The target was a putative GNAT family acetyltransferase from Bacillales, and the sequence used may represent only one domain of it.

Target sequence: MANDYFIYHSIPDMDVIGGIVDLHQSIFGISHDLIHKMANKPQLFVIIAMDGKNIIGYKIGYAIDQNKFYSWLGGVDAKYRKHGIATKLMDMQHQYLREEGYKVVRTKTMNKWRGMLLLNIKNGFDVIDTYRDEKGIHKIILEKSLIT

Starting design, a 64-residue minibinder: MNPELRKEFDELLKYIKKEGASKRRAGYYFEYLKAMFLKKNGASEELLKNFEELYEELKEFLKQ

Predicted complex (target, then binder):
Amino acid sequence: MANDYFIYHSIPDMDVIGGIVDLHQSIFGISHDLIHKMANKPQLFVIIAMDGKNIIGYKIGYAIDQNKFYSWLGGVDAKYRKHGIATKLMDMQHQYLREEGYKVVRTKTMNKWRGMLLLNIKNGFDVIDTYRDEKGIHKIILEKSLIT
Amino acid sequence: MNPELRKEFDELLKYIKKEGASKRRAGYYFEYLKAMFLKKNGASEELLKNFEELYEELKEFLKQ
């Protein structure tokens, strides 16, 4: 199946944003203020995967500082999983980050999303910390060095 | 009402109607307008009140 990938160096237009938010909520449930948050992140970098006119995957992050990037959101449509889309999105993001001079990419997940956790570990992320949030949910912080 | 905001909101309503956007999509589009407008112009009390009023207009528009 041939998919197209598109890159945005700032918040995309509202049709693309609508598709991203729809997909995100179908995977993770309703998420408040997502568009406002995207509009206000520094050095926002967005990748989408499309099958025809349908957004089937996304990966979004932003700068923590000049050396460190946060991989903030990502997901793949359930019908399109196990076709390498998540790995391709990650590879495209990390290639961009190296080209821009970032040295570290950080991300955060939790045990509920085991597939994403395993993908991160398989692709060179290390667990560097865990903490419990206000709701008692254990969060897992991972980092990958981009210098090599 | 800020005149530029009124213009952009009216254009958004036309777009929503033209595209047949769902209530869910119309909500995303309103939040997009709000985010971009406030980023450009700042979040004054007056503008925030304007957006509260416009949200009520959107809800009424979508009932029809």
């Amino acid at each position: 199946m041939a998919n197209d990938y598109f890159i945005y160096h700032s918040i995309p237009d509202m049709d693309v944003i609508g598709g991203i938010v729809d997909l995100h909520q179908s995977i993770f449930g309703i998420s408040h203020d997502l568009i406002h948050k995207m509009a206000n992140k520094p050095q926002l970098f967005v990748i989408i995967a499309m099958d025809g006119k349908n957004i089937i995957g996304y990966k979004i992050g932003y700068a923590i500082d000049q050396n460190k990037f946060y991989s903030w959101l990502g997901g793949v449509d359930a019908k399109y999983r196990k076709h390498g889309i998540a790995t391709k999105l990650m590879d495209m993001q990390h290639q961009y980050l190296r080209e821009e001079g970032y040295k570290v990419v950080r991300t955060k997940t939790m045990n509920k999303w085991r597939g994403m956790l395993l993908l991160n570990i398989k692709n060179g992320f290390d667990v560097i910390d865990t903490y419990r949030d206000e709701k008692g949910i254990h969060k897992i912080i991972l980092e990958k060095s981009l210098i090599t | 009402m800020n005149p530029e905001l009124r213009k952009e909101f009216d254009e958004l309503l036309k777009y929503i109607k033209k595209e047949g956007a769902s209530k869910r999509r119309a909500g995303y589009y309103f939040e997009y307008l709000k985010a971009m407008f406030l980023k450009k112009n700042g979040a004054s009390e007056e503008l925030l009140k304007n957006f509260e009023e416009l949200y009520e207009e959107l809800k009424e528009f979508l009932k029809q």

The site was largely helical, running from M14 to Q25 and from I35 to N40, with I11, P12 and D13 in a loop. It combined nonpolar side chains and two glycines, G18 and G19, with the acidic D15 and D22. The starting binder met it mainly through its second helix, with L12 and Y15 of its first helix resting on the target's M14. All structures and binding effects described here were computed from modelled interfaces, and none was measured.

The first step mutated the binder from Y to K at position 15, E to K at position 19 and A to F at position 35, and predicted binding was sharply reduced. Y15 had packed on the target's M14 and hydrogen-bonded to D15, while A35 had only grazed target residues I35, H36 and A39. The variant could not be placed reliably. Losing the tyrosine or crowding position 35 might have been responsible, and the starting design remained the baseline.

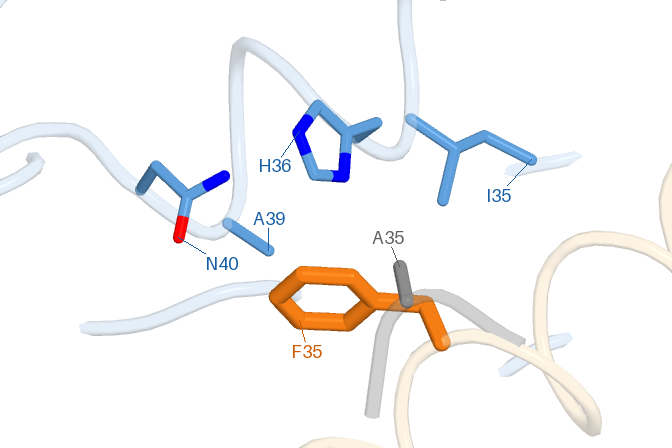
The A to F mutation at binder position 35 is shown near target I35, H36, A39 and N40, with the old side chain gray, the new one orange and the target's residues blue. Each close-up shows one of several predicted models, with close polar atoms joined by dashes; a bond that most other predictions lack is treated as absent in the text.

Mutating R to E at position 25 gave a large predicted loss. The arginine had lain against the target's G18 and formed a salt bridge with D22. No dependable binding mode emerged with glutamate, plausibly because it brought a negative charge toward that aspartate.

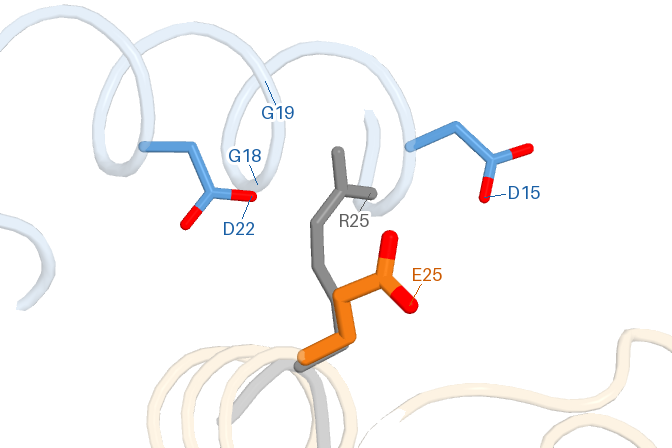
Binder position 25, R to E, is shown with target D15, G18, G19 and D22.

On its own, E to K at position 19 was predicted to be beneficial and became the baseline. The glutamate had made no persistent contact, whereas the lysine just reached the target's D15. Reversing the charge near an acidic residue probably helped. The result also pointed to the other two mutations as the likelier source of the first step's loss.

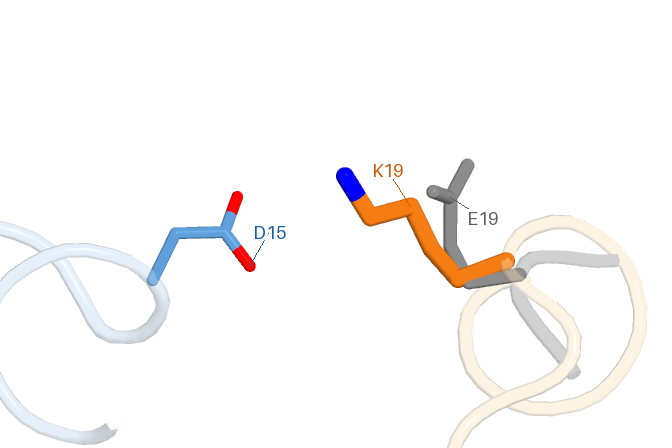
Binder position 19, E to K, is shown with target D15.

Computed binding went up with L to I at position 12, E to D at position 31 and K to R at position 39, and all three were carried forward. I12 still packed on the target's M14, and R39 kept the hydrogen bond to the backbone of target A39. D31 sat against the target's I35, which the longer glutamate had only brushed, but the gain could not be assigned to any one mutation.

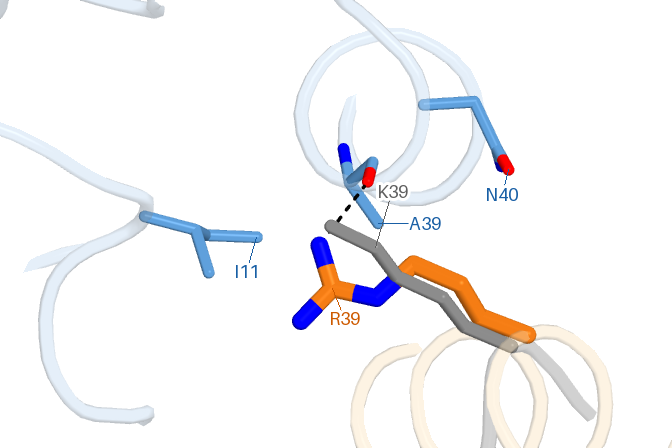
Binder position 39, K to R, is shown with target I11, A39 and N40.

The next step combined R to Y at position 25, F to W at position 37 and E to I at position 53, and came out far behind in the prediction. Y25 rested on the target's D22 without the arginine's salt bridge or its contact with G18. The binder's D31 left target I35, while its A35 gained contact with H36. Positions 37 and 53 had no consistent target contact before or after, so any effect of theirs was presumably indirect.

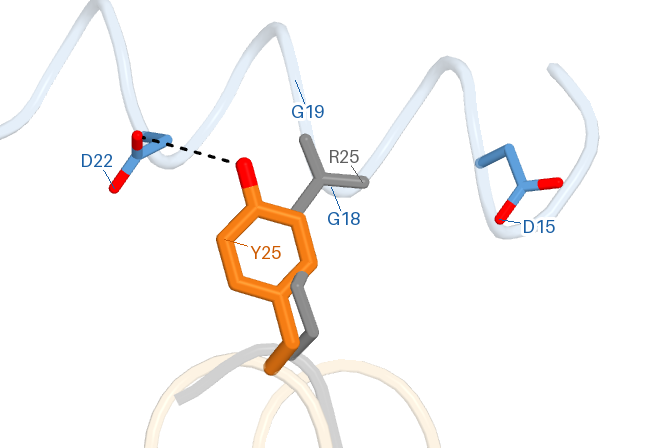
Binder position 25, R to Y, is shown with target D15, G18, G19 and D22.

A large predicted loss followed from K to Q at position 19, R to Y at position 24 and Y to W at position 29. These removed the positive charge near the target's D15, a salt bridge to D22, and a tyrosine that had packed on M14 and hydrogen-bonded to D15. The modelled placement was uncertain, perhaps because the pairing with both aspartates was disturbed at once.

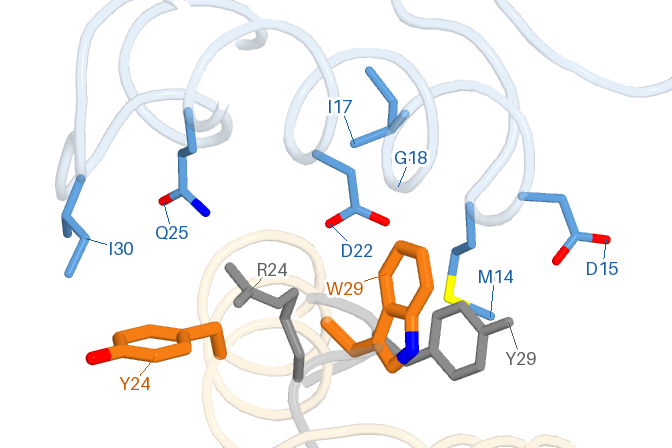
Y to W at binder position 29 and R to Y at 24 are shown with target M14, D15, I17, G18, D22, Q25 and I30.

Together, R to I at position 25, Y to R at position 28 and Y to L at position 29 were predicted to be strongly deleterious. Y28 had covered the target's G18, V21, D22 and I35, with hydrogen bonds to D22 and Q25. A tyrosine offers both a flat ring for packing and a hydroxyl for polar partners, and giving up two of them along with R25 may explain why no credible complex was obtained.

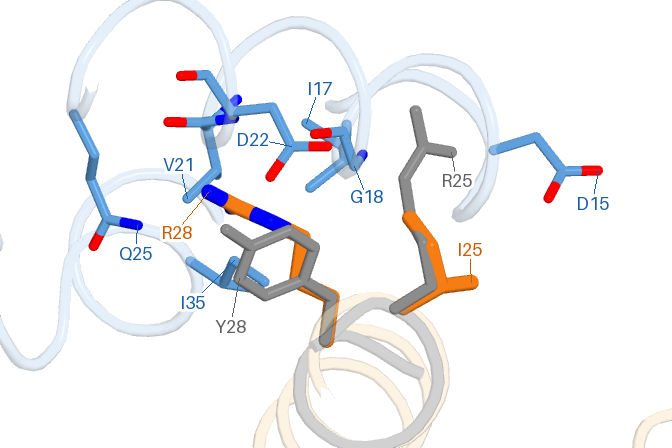
Y to R at binder position 28 and R to I at 25 are shown, with the variant laid onto the earlier design's pose, beside target D15, I17, G18, V21, D22, Q25 and I35.

With R to Y at position 25 as the only mutation, computed binding went down steeply. The variant had no well-defined position on the target. In this baseline, the ring apparently did not make up for the arginine's packing on target G18 and salt bridge with D22.

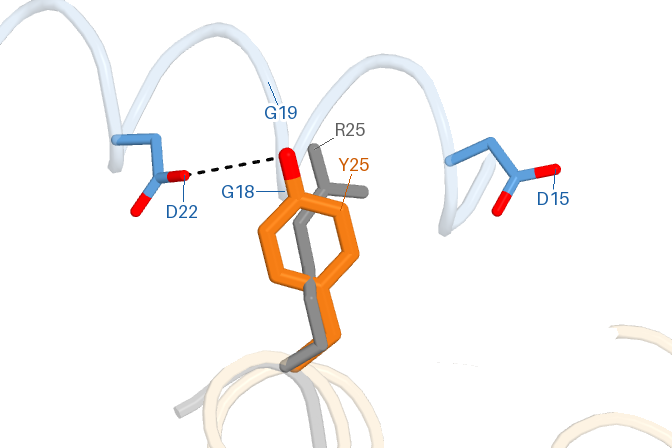
The single R to Y mutation at binder position 25 is shown with target D15, G18, G19 and D22.

Predicted binding was reduced by Y to E at position 15. Glutamate still touched the target's M14 but lost the tyrosine's packing and hydrogen bond with D15. This was consistent with chemistry, since two carboxylates tend to repel each other where a hydroxyl could donate a hydrogen bond.

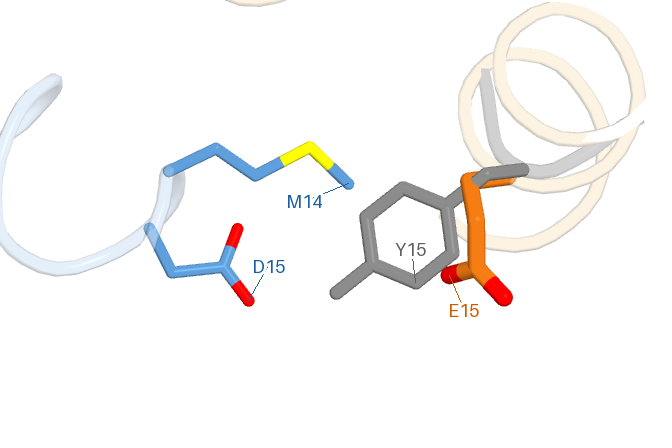
Binder position 15, Y to E, is shown with target M14 and D15.

The following step made I to L at position 12, R to Y at position 25 and L to Y at position 47, and the predicted gain made it the new baseline. Y25 now lay across the target's G18, G19 and D22, where the glycines' lack of side chains leaves room for a ring. The restored L12 packed on M14, and Y47 made no lasting target contact. Binder residues A35 and R39 gained packing on target I35 and A39 respectively, while Y28 and D31 lost contact with I35. Since the same tyrosine had fared badly alone, its value seemed to depend on one or both accompanying mutations, perhaps through a small shift in how the binder sat.

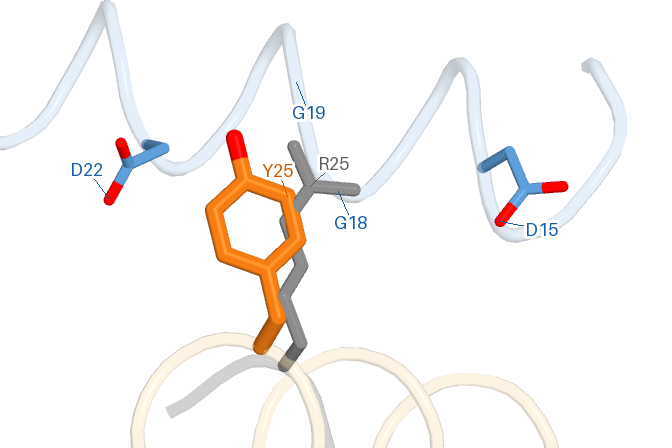
The R to Y mutation at binder position 25 is drawn beside target D15, G18, G19 and D22.

Mutating K to H at position 19, Y to K at position 29 and R to L at position 39 greatly reduced predicted binding. In this baseline K19 formed a salt bridge with the target's D15, which a mostly uncharged histidine would be unlikely to sustain. Y29's ring on M14 and hydrogen bond to D15 were also given up, and leucine has no side-chain donor for the backbone of target A39. No reliable complex was modelled, and the three effects could not be separated.

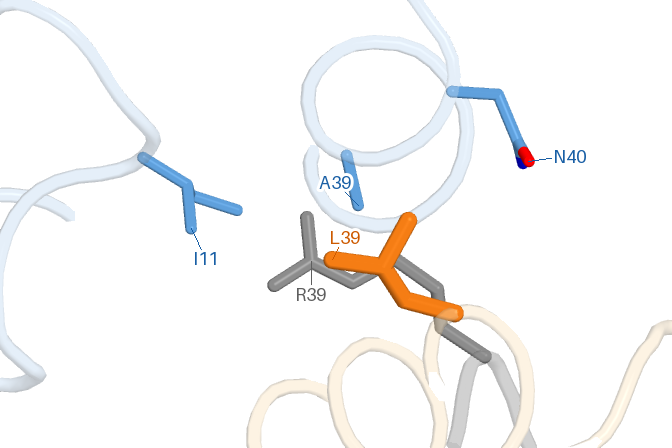
Binder position 39, R to L, is shown with target I11, A39 and N40.

A variant with Y to R at position 15, R to H at position 24 and Y to W at position 25 came out behind in the prediction. R15 stayed on the target's M14 and gained a salt bridge with D15. However, H24 made a hydrogen bond to D22 in place of a salt bridge, and W25 covered G18 and G19 but no longer D22. A weaker hold on D22 may have outweighed the new charge pair.

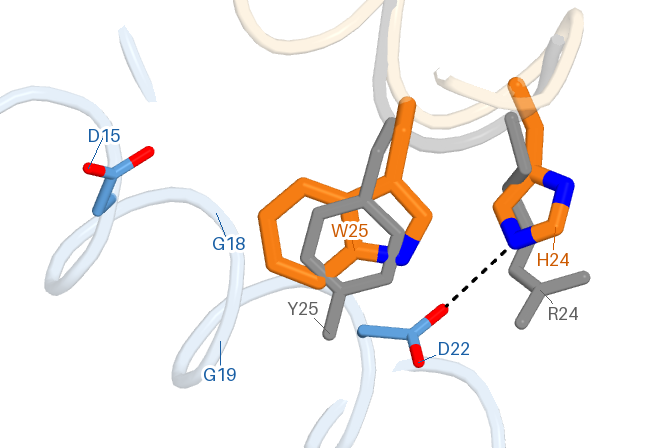
Y to W at binder position 25 and R to H at 24 are shown with target D15, G18, G19 and D22.

The single mutation of Y to W at position 15 brought a large predicted loss. Tryptophan packed on the target's M14 and D15 but did not hydrogen-bond to D15. The binder's Y25 also lost contact with G19 and gained a hydrogen bond to D22. The missing hydroxyl and added bulk probably mattered, although these modest changes did not fully explain the size of the loss.

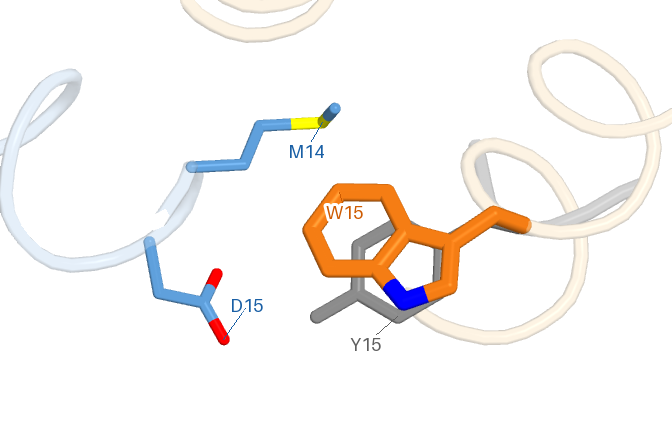
Binder position 15, Y to W, is shown with target M14 and D15.

Computed binding fell markedly with Y to A at position 15, R to L at position 24 and A to G at position 35. These stripped away the tyrosine on the target's M14 and D15, the salt bridge to D22, and the methyl group against I35 and H36. Glycine also tends to destabilize helices. Any of these could have contributed to the unresolved placement of this variant.

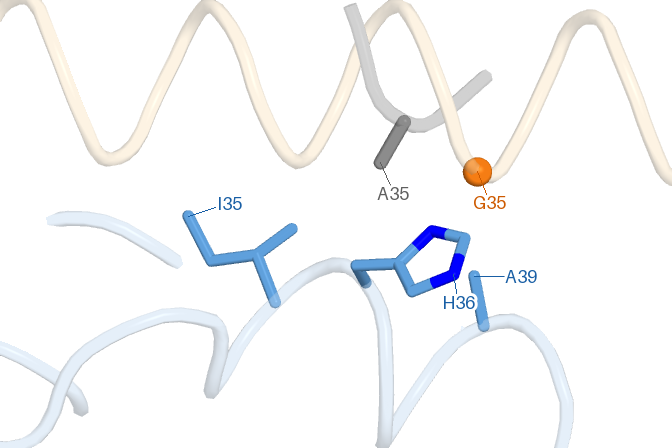
Binder position 35, A to G, is shown with target I35, H36 and A39.

The combination of R to K at position 24, Y to Q at position 25 and Y to R at position 28 was predicted to be highly deleterious. Neither K24 nor Q25 of the binder kept a stable contact. R28 packed on the target's G18 and V21 and formed a salt bridge with D22, but the hydrogen bond to target Q25 was gone. Positive charge near D22 did not appear sufficient to replace the rings and the original arginine.

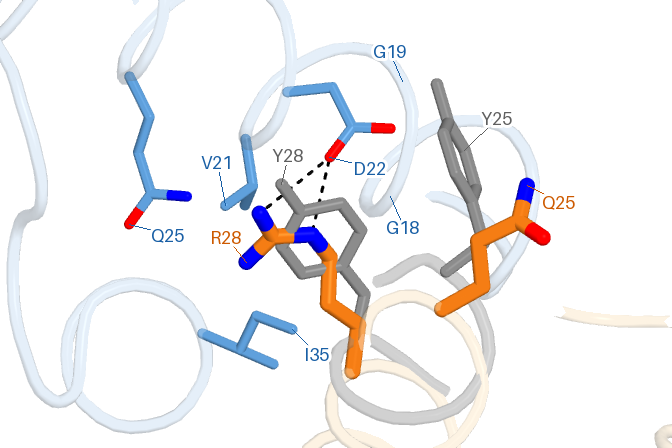
Y to R at binder position 28 and Y to Q at 25 are shown with target G18, G19, V21, D22, Q25 and I35.

Mutating R to K at position 39 left predicted binding essentially unchanged, and the baseline kept its arginine. Both residues packed on the target's A39 and hydrogen-bonded to its backbone, suggesting that either long, basic side chain could serve.

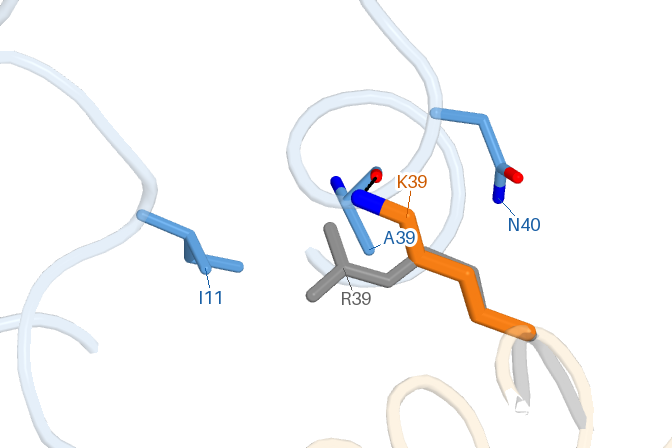
Binder position 39, R to K, is shown with target I11, A39 and N40.

The best design overall was therefore the one from the tenth step. It differed from the start by E to K at position 19, R to Y at 25, E to D at 31, K to R at 39 and L to Y at 47. Its interface was modelled with confidence, and its predicted binding was much improved over the start.

Final design: MNPELRKEFDELLKYIKKKGASKRYAGYYFDYLKAMFLRKNGASEEYLKNFEELYEELKEFLKQ

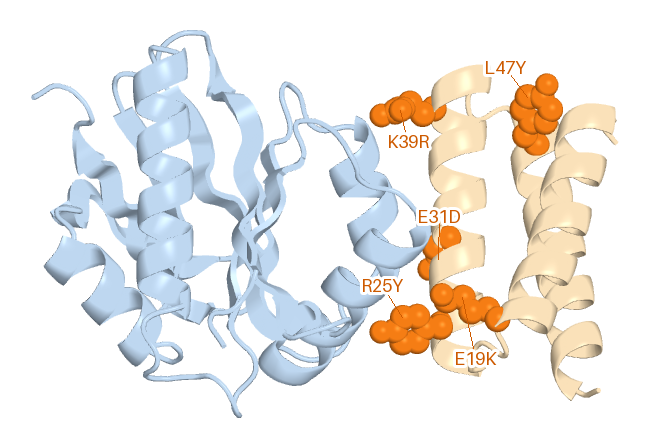
The whole final complex is shown with the target pale blue, the binder pale orange and the side chains that differ from the start as orange spheres.

For this target, the predictions favored a tyrosine-rich face with basic residues near the two aspartates. Binder Y15 and Y29 each packed on the target's M14 and hydrogen-bonded to D15, while Y28 covered G18 and V21 and hydrogen-bonded to D22 and Q25. The binder's Y32 lay against I11, D13, M14, I17 and I35 and hydrogen-bonded to the backbone of P12, with L12 and M36 adding nonpolar contact nearby, although Y32 and M36 were never varied. Lysine at position 19 suited the target's D15, arginine at 24 paired with D22, and either residue at 39 reached the backbone of A39. Tyrosine at 25 was favored over the target's glycines only alongside L12 and Y47.

The predictions argued against acidic residues at binder positions 15, 19 and 25, and against tryptophan at 15. They also favored keeping R24, Y28, Y29 and the small A35, though these were only ever replaced in combination with other mutations.